The target is UPF0102 protein A2392_02100, from the Parcubacteria group.

Target sequence: MPKKQENKKTGDLGEEIAAKYLKNKGFSIVERNYRKKWGEIDVIARLSTEISIEAGKMGKNKQIGDVSYETGERIHFVEVKSVSYETKQMLELAVSHETYRPEERVDDFKLNQIRKAVETWIIEHNWCGEIQIDVIAVRMVPREKYATVKYIPNVIAE

Starting nanobody, numbered sequentially along its chain: EVQLLESGGGEVQPGGSLRLSCAASGFTISSYIMSWYRQAPGKQREWVSEIDSAGSITYAESVKGRFTISRDNAKNTLYLQMSSLRAEDTAVYYCAKESLDDGGEYYFHWGQGTLVTVKP

All structures and effects on binding described here come from computational prediction, not from laboratory measurement.

## Step 1: Three CDR3 positions

Problem: What happens when the binder takes G104W, Y106L and F108E together?

Solution: It becomes a far poorer predicted binder, so the starting design remains the running best. Originally, binder Gly104 grazes target Tyr21, Tyr106 rests against target Tyr21, Asn24 and Val149, and Phe108 lies on target Ile17 and Lys20. The variant cannot be placed reliably. Putting a carboxylate beside Ile17 may be costly, but the three effects cannot be separated.

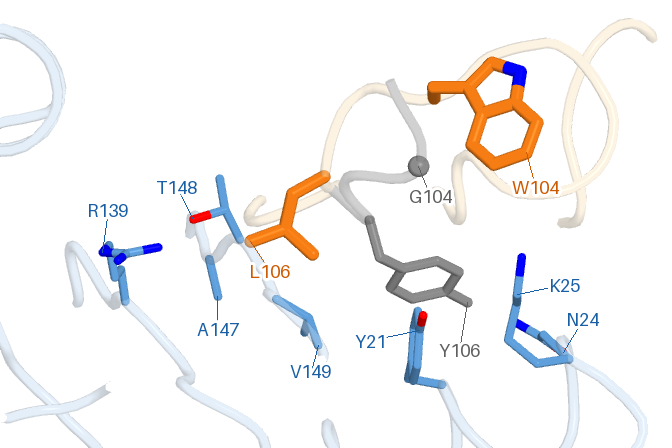
G104W and Y106L are overlaid on the earlier pose near target Tyr21, Asn24 and Val149, with old side chains gray, new ones orange and target residues blue. Each close-up shows one of several predicted models, with close polar atoms joined by dashes; a bond that most other predictions lack is treated as absent in the text.

## Step 2: A glycine and two phenylalanines

Problem: How do I33G, Y106F and Y107F fare?

Solution: They are predicted to diminish binding and are dropped. Both phenylalanines preserve the tyrosines' packing, but binder Phe106, lacking a hydroxyl, loses the hydrogen bond to target Asn24. Binder Gly33 gives up a light touch on target Lys20 and Asn24, and binder Trp47 no longer leans on that lysine. Any of these losses could contribute.

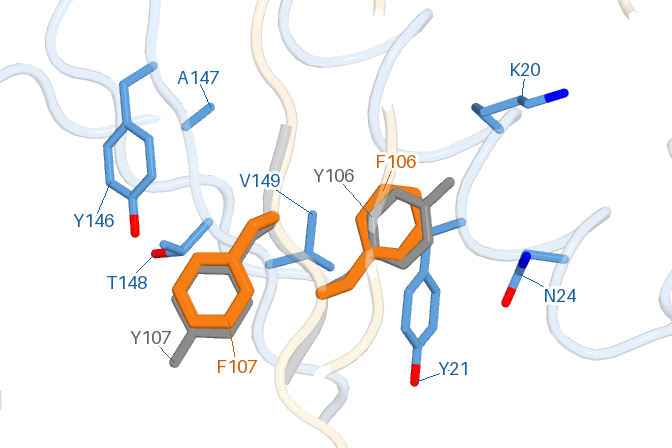
Y106F and Y107F appear with target Tyr21, Asn24, Tyr146 and Thr148.

## Step 3: Lysine at 106

Problem: What does Y106K do alone?

Solution: It is predicted to diminish binding sharply and is discarded. Binder Tyr106 offers ring packing, a hydrogen bond to target Asn24 and backbone pairing with target Val149, whereas lysine yields no dependable pose. A long, charged side chain may be ill suited to the largely nonpolar surface of target Tyr21 and Val149.

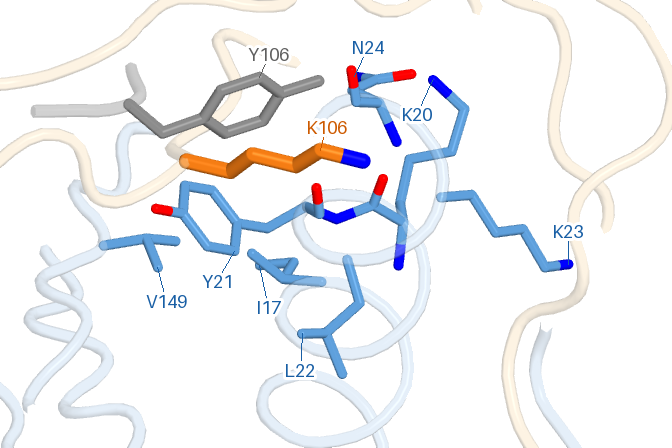
Y106K is laid onto the earlier pose beside target Tyr21, Asn24 and Val149.

## Step 4: Threonine in CDR2

Problem: Does I57T make a difference?

Solution: Predicted binding is essentially unchanged, and the binder keeps Ile57. Neither isoleucine nor the smaller, more polar threonine makes a lasting contact with the target, which probably explains the indifference.

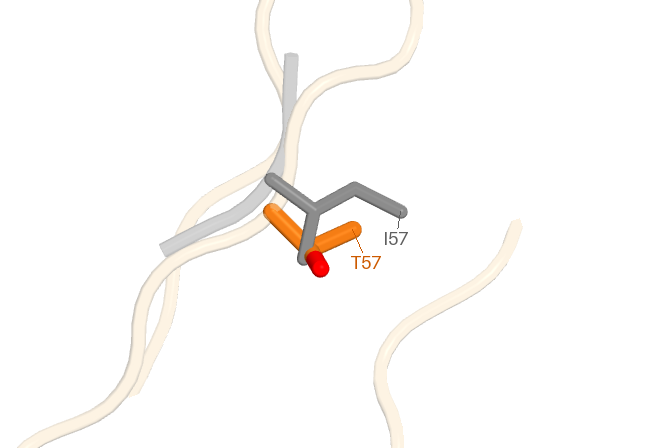
I57T is shown with no target residue near enough to draw.

## Step 5: Two glutamates and a ring

Problem: What would you expect from E50V, E105R and F108I?

Solution: The result is a much poorer predicted binder and is set aside. Valine cannot reproduce the salt bridge from binder Glu50 to target Lys20, and isoleucine replaces the flat ring lying against that same lysine. Arginine reverses a charge at the fringe, near target Thr148 and Val149. No trustworthy pose emerges to show which change matters most.

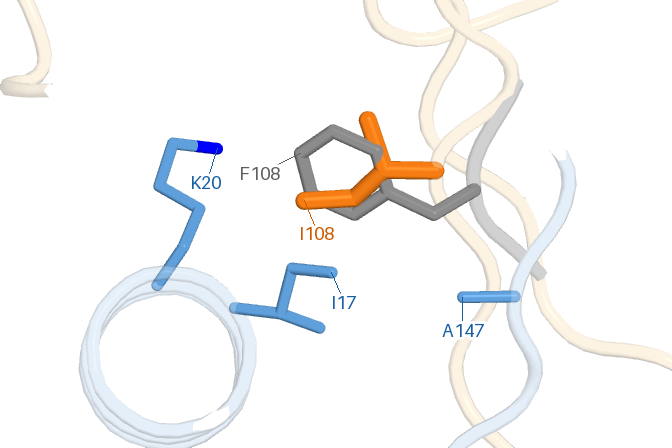
F108I is superimposed on the earlier pose with target Ile17, Lys20 and Ala147.

## Step 6: Leucine in CDR1

Problem: How does the binder respond to I33L?

Solution: It is a comparable predicted binder, so the running best stands. Leucine brushes target Lys20 and Asn24 just as isoleucine does. Moving a branch within the side chain apparently matters little at so light a contact.

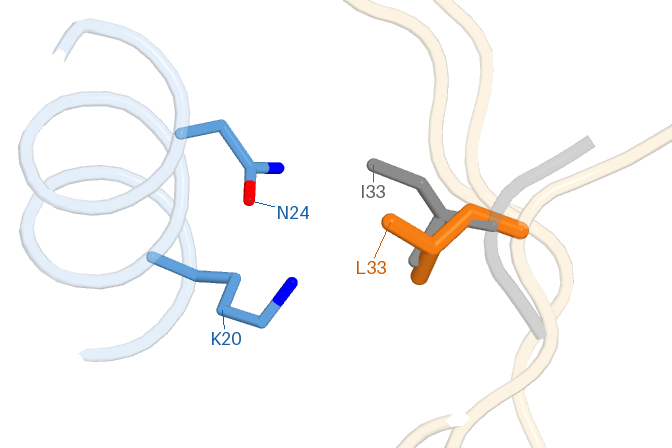
I33L appears beside target Lys20 and Asn24.

## Step 7: Positions 50, 105 and 106

Problem: Where do E50T, E105L and Y106K lead?

Solution: They give a far poorer predicted binder, and none is kept. The binder has no convincing placement. Y106K does comparable damage alone, so we cannot tell what comes of removing binder Glu50's salt bridge to target Lys20, or of changing binder Glu105 at the edge of the site.

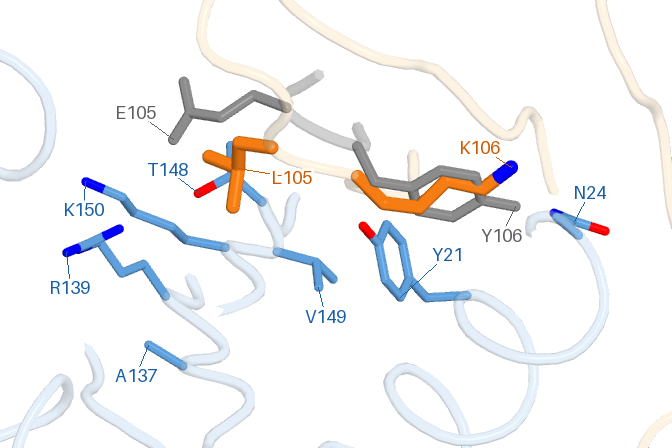
Y106K and E105L are overlaid on the earlier pose near target Tyr21, Asn24, Thr148 and Val149.

## Step 8: Positions 100, 108 and 109

Problem: What is the effect of L100Q, F108R and H109F?

Solution: Predicted binding diminishes greatly, and the set is rejected. Beforehand, binder Leu100 skims target Lys25 and binder His109 sits against target Tyr146; afterwards, the pose is uncertain. Binder Arg108 is a plausible culprit, since it would bring positive charge to target Ile17 and Lys20, but it is not tested alone.

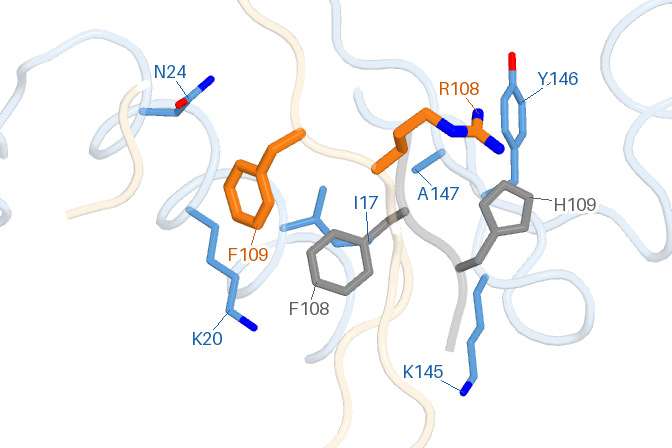
F108R and H109F are drawn with target Ile17, Lys20, Tyr146 and Ala147.

## Step 9: A phenylalanine and two aspartates

Problem: How about S35F, E105D and F108D?

Solution: This is a much poorer predicted binder, and it goes no further. Binder Ser35 and Glu105 start with only glancing contacts, while Phe108 is well packed. The variant finds no reliable pose. Aspartate at 108 might attract target Lys20, but probably cannot replace a ring covering nonpolar target Ile17.

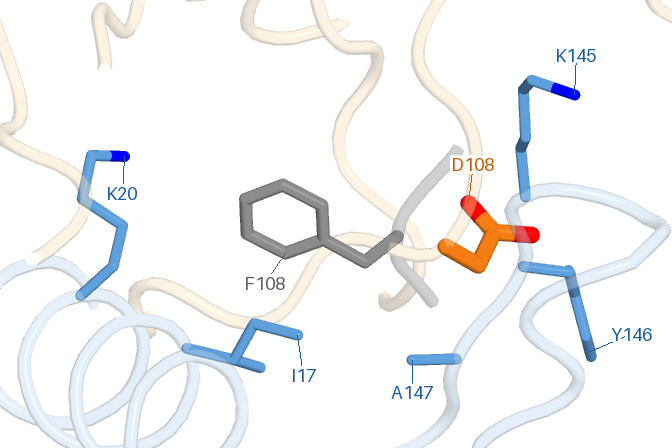
F108D is laid onto the earlier pose near target Ile17, Lys20 and Ala147.

## Step 10: Glycine at 108

Problem: What follows from F108G by itself?

Solution: Binding is predicted to diminish steeply, so the binder retains Phe108. Glycine could in principle still make the backbone hydrogen bond to target Ala147, yet no credible complex results. This suggests that the ring's packing against target Ile17 and Lys20 matters, though glycine's flexibility may also loosen the backbone pairing.

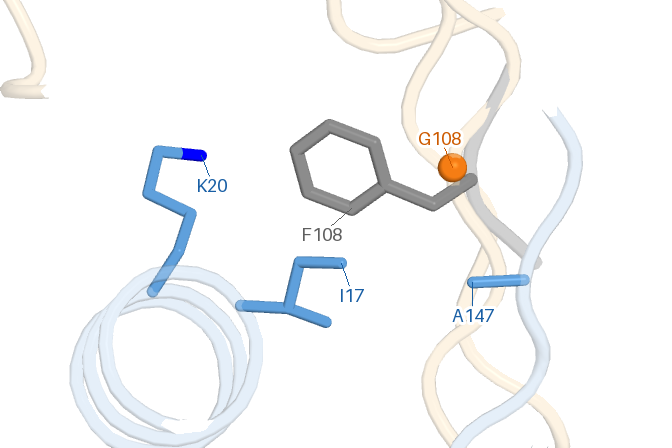
F108G is superimposed on the earlier pose beside target Ile17, Lys20 and Ala147.

## Step 11: Leucine at 106

Problem: How does Y106L do on its own?

Solution: It makes a far poorer predicted binder and is not adopted. Binder Tyr106's contacts with target Tyr21, Asn24 and Val149 give way to an unresolved pose. Hydrophobicity alone seems insufficient here, and branched leucine may fit awkwardly where a flat ring lies comfortably.

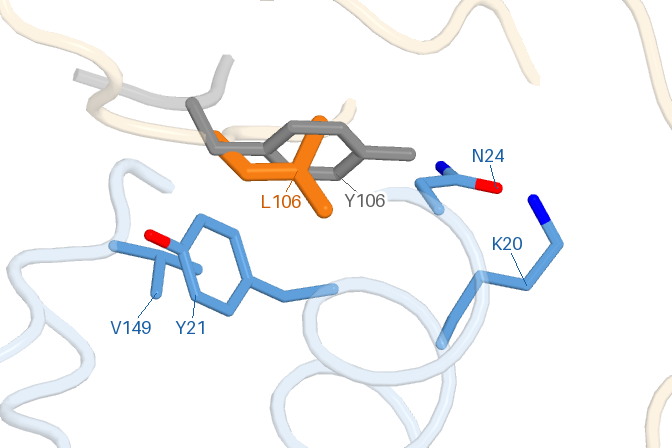
Y106L is overlaid on the earlier pose with target Tyr21, Asn24 and Val149.

## Step 12: Three aromatic substitutions

Problem: What do E50Y, L100F and F108Y bring?

Solution: They are predicted to diminish binding severely, leaving the running best as it is. Binder Tyr50 lacks the charge that paired with target Lys20, and binder Tyr108 would add a hydroxyl near target Ile17. Either could hurt, but with a third change and no dependable pose, the cause stays open.

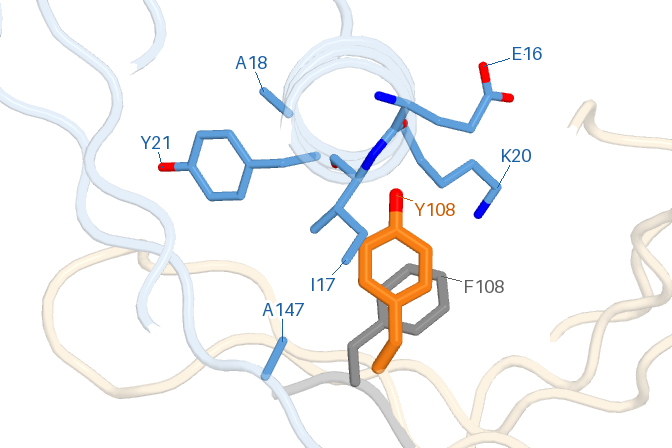
F108Y is laid onto the earlier pose among target Ile17, Lys20, Tyr21 and Ala147.

## Step 13: Positions 100, 106 and 108

Problem: How do L100Y, Y106F and F108Q compare with the running best?

Solution: The variant is a much poorer predicted binder and is dropped. Its placement is unclear. It lacks both the hydroxyl of binder Tyr106 and the ring that covers target Ile17 and Lys20. Given F108G, losing that ring is the likelier cause.

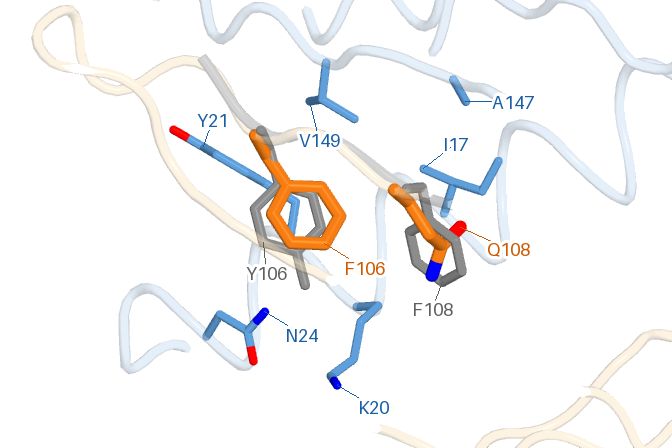
Y106F and F108Q appear with target Ile17, Lys20, Tyr21 and Asn24.

## Step 14: Positions 50, 106 and 107

Problem: What comes of E50D, Y106Q and Y107L?

Solution: Predicted binding diminishes greatly, and none is retained. Binder Asp50 keeps its charge but has less reach toward target Lys20. The other substitutions remove rings from target Tyr21 and Tyr146. With no secure pose, these remain possible explanations only.

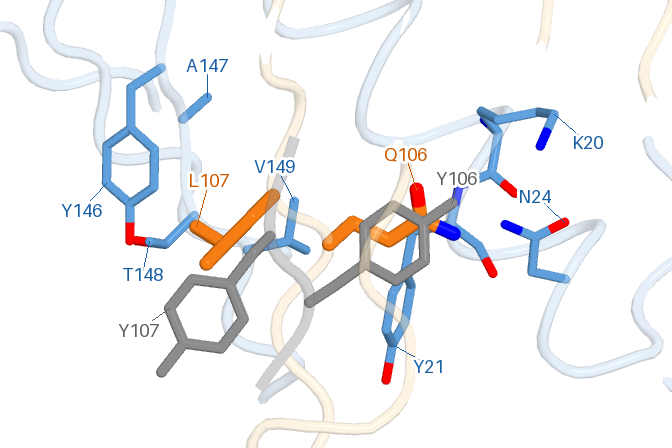
Y106Q and Y107L are superimposed on the earlier pose near target Tyr21, Asn24, Tyr146 and Thr148.

## Step 15: Positions 54, 56 and 107

Problem: What would you expect from A54G, S56R and Y107T?

Solution: They are predicted to boost binding, and all three enter the running best. Binder positions 54 and 56 have no persistent target contact before or after. Binder Thr107 still meets target Tyr146 but loses tyrosine's packing against target Thr148. Threonine's liking for extended strands might help the neighboring backbone pairing, but the contacts do not explain the gain.

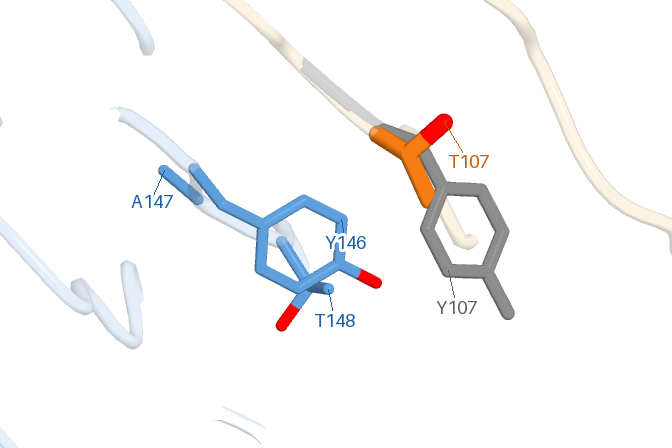
Y107T is shown with target Tyr146, Ala147 and Thr148.

## Step 16: Glutamate at 100

Problem: What does L100E do to this running best?

Solution: It gives a better predicted binder and is carried forward. Binder Leu100 only grazes target Tyr21 and Lys25, and Glu100 holds no regular contact at all. An acid may suit solvent exposure or the nearby lysine's charge, although no salt bridge appears.

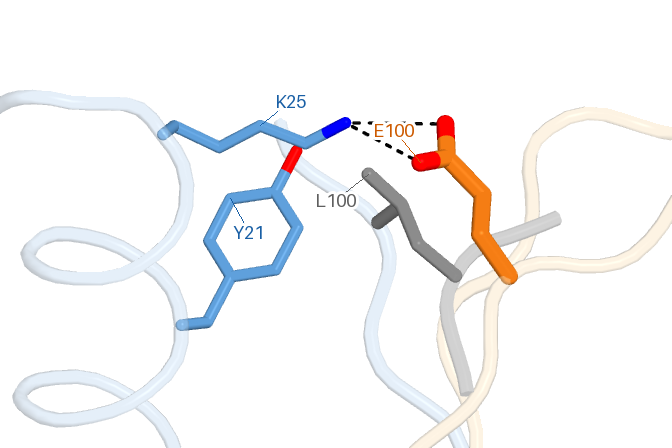
L100E is drawn with target Tyr21 and Lys25.

## Step 17: Positions 33, 100 and 106

Problem: How do I33V, E100D and Y106A fare?

Solution: Together they are predicted to boost binding, and they join the running best. Binder Val33 still brushes target Lys20 and Asn24, and binder Asp100 remains without a lasting contact. Binder Ala106 loses the contacts with target Asn24 and the packing against target Val149, yet keeps the backbone bond to Val149 and still touches target Tyr21. A ring is therefore dispensable in this setting. Perhaps alanine fits where leucine and lysine do not, but the background differs, and the contacts do not account for the improvement.

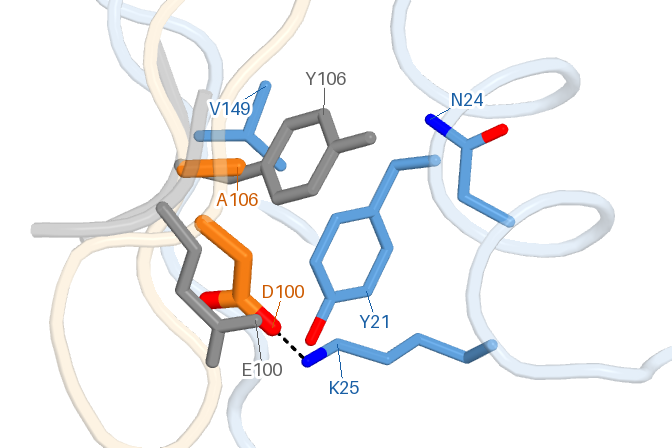
Y106A and E100D appear with target Tyr21, Asn24, Lys25 and Val149.

## What this target wants

The overall best design carries I33V, A54G, S56R, L100D, Y106A and Y107T, and is a far better predicted binder than the start.

Final sequence: EVQLLESGGGEVQPGGSLRLSCAASGFTISSYVMSWYRQAPGKQREWVSEIDSGGRITYAESVKGRFTISRDNAKNTLYLQMSSLRAEDTAVYYCAKESDDDGGEATFHWGQGTLVTVKP

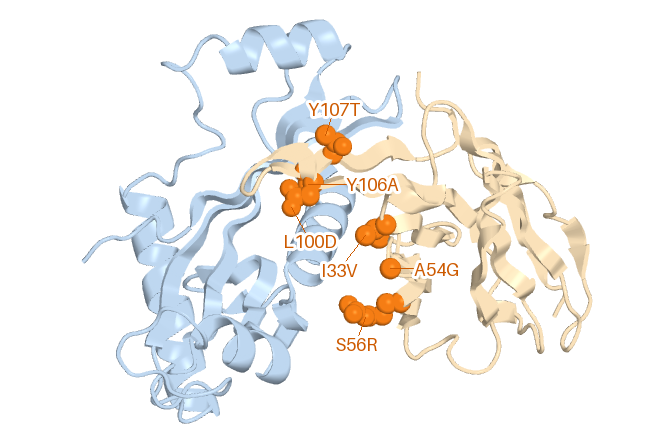
The final complex shows the target in pale blue, the binder in pale orange and side chains that differ from the start as orange spheres.

The predictions favor a binder whose backbone at 106, 108 and 110 pairs with the target strand at Val149, Ala147 and Lys145. Binder Phe108 and Trp110 supply large nonpolar rings that together cover target Leu13 and Ile17 on the helix. Every variant replacing Phe108 is a far poorer predicted binder, though only glycine is tried alone.

The favored designs also keep acids at binder positions 50 and 98 to pair with target Lys20, with binder Trp47 packed alongside. Those roles, like that of Trp110, rest on modelled contacts rather than isolated substitutions.

At binder position 106, the predictions accept tyrosine or, in the final setting, alanine, and argue against leucine and lysine. They accommodate threonine at 107 and prefer an acid to leucine at 100. Above all, they favor keeping the backbone pairing intact and Phe108 against the target helix.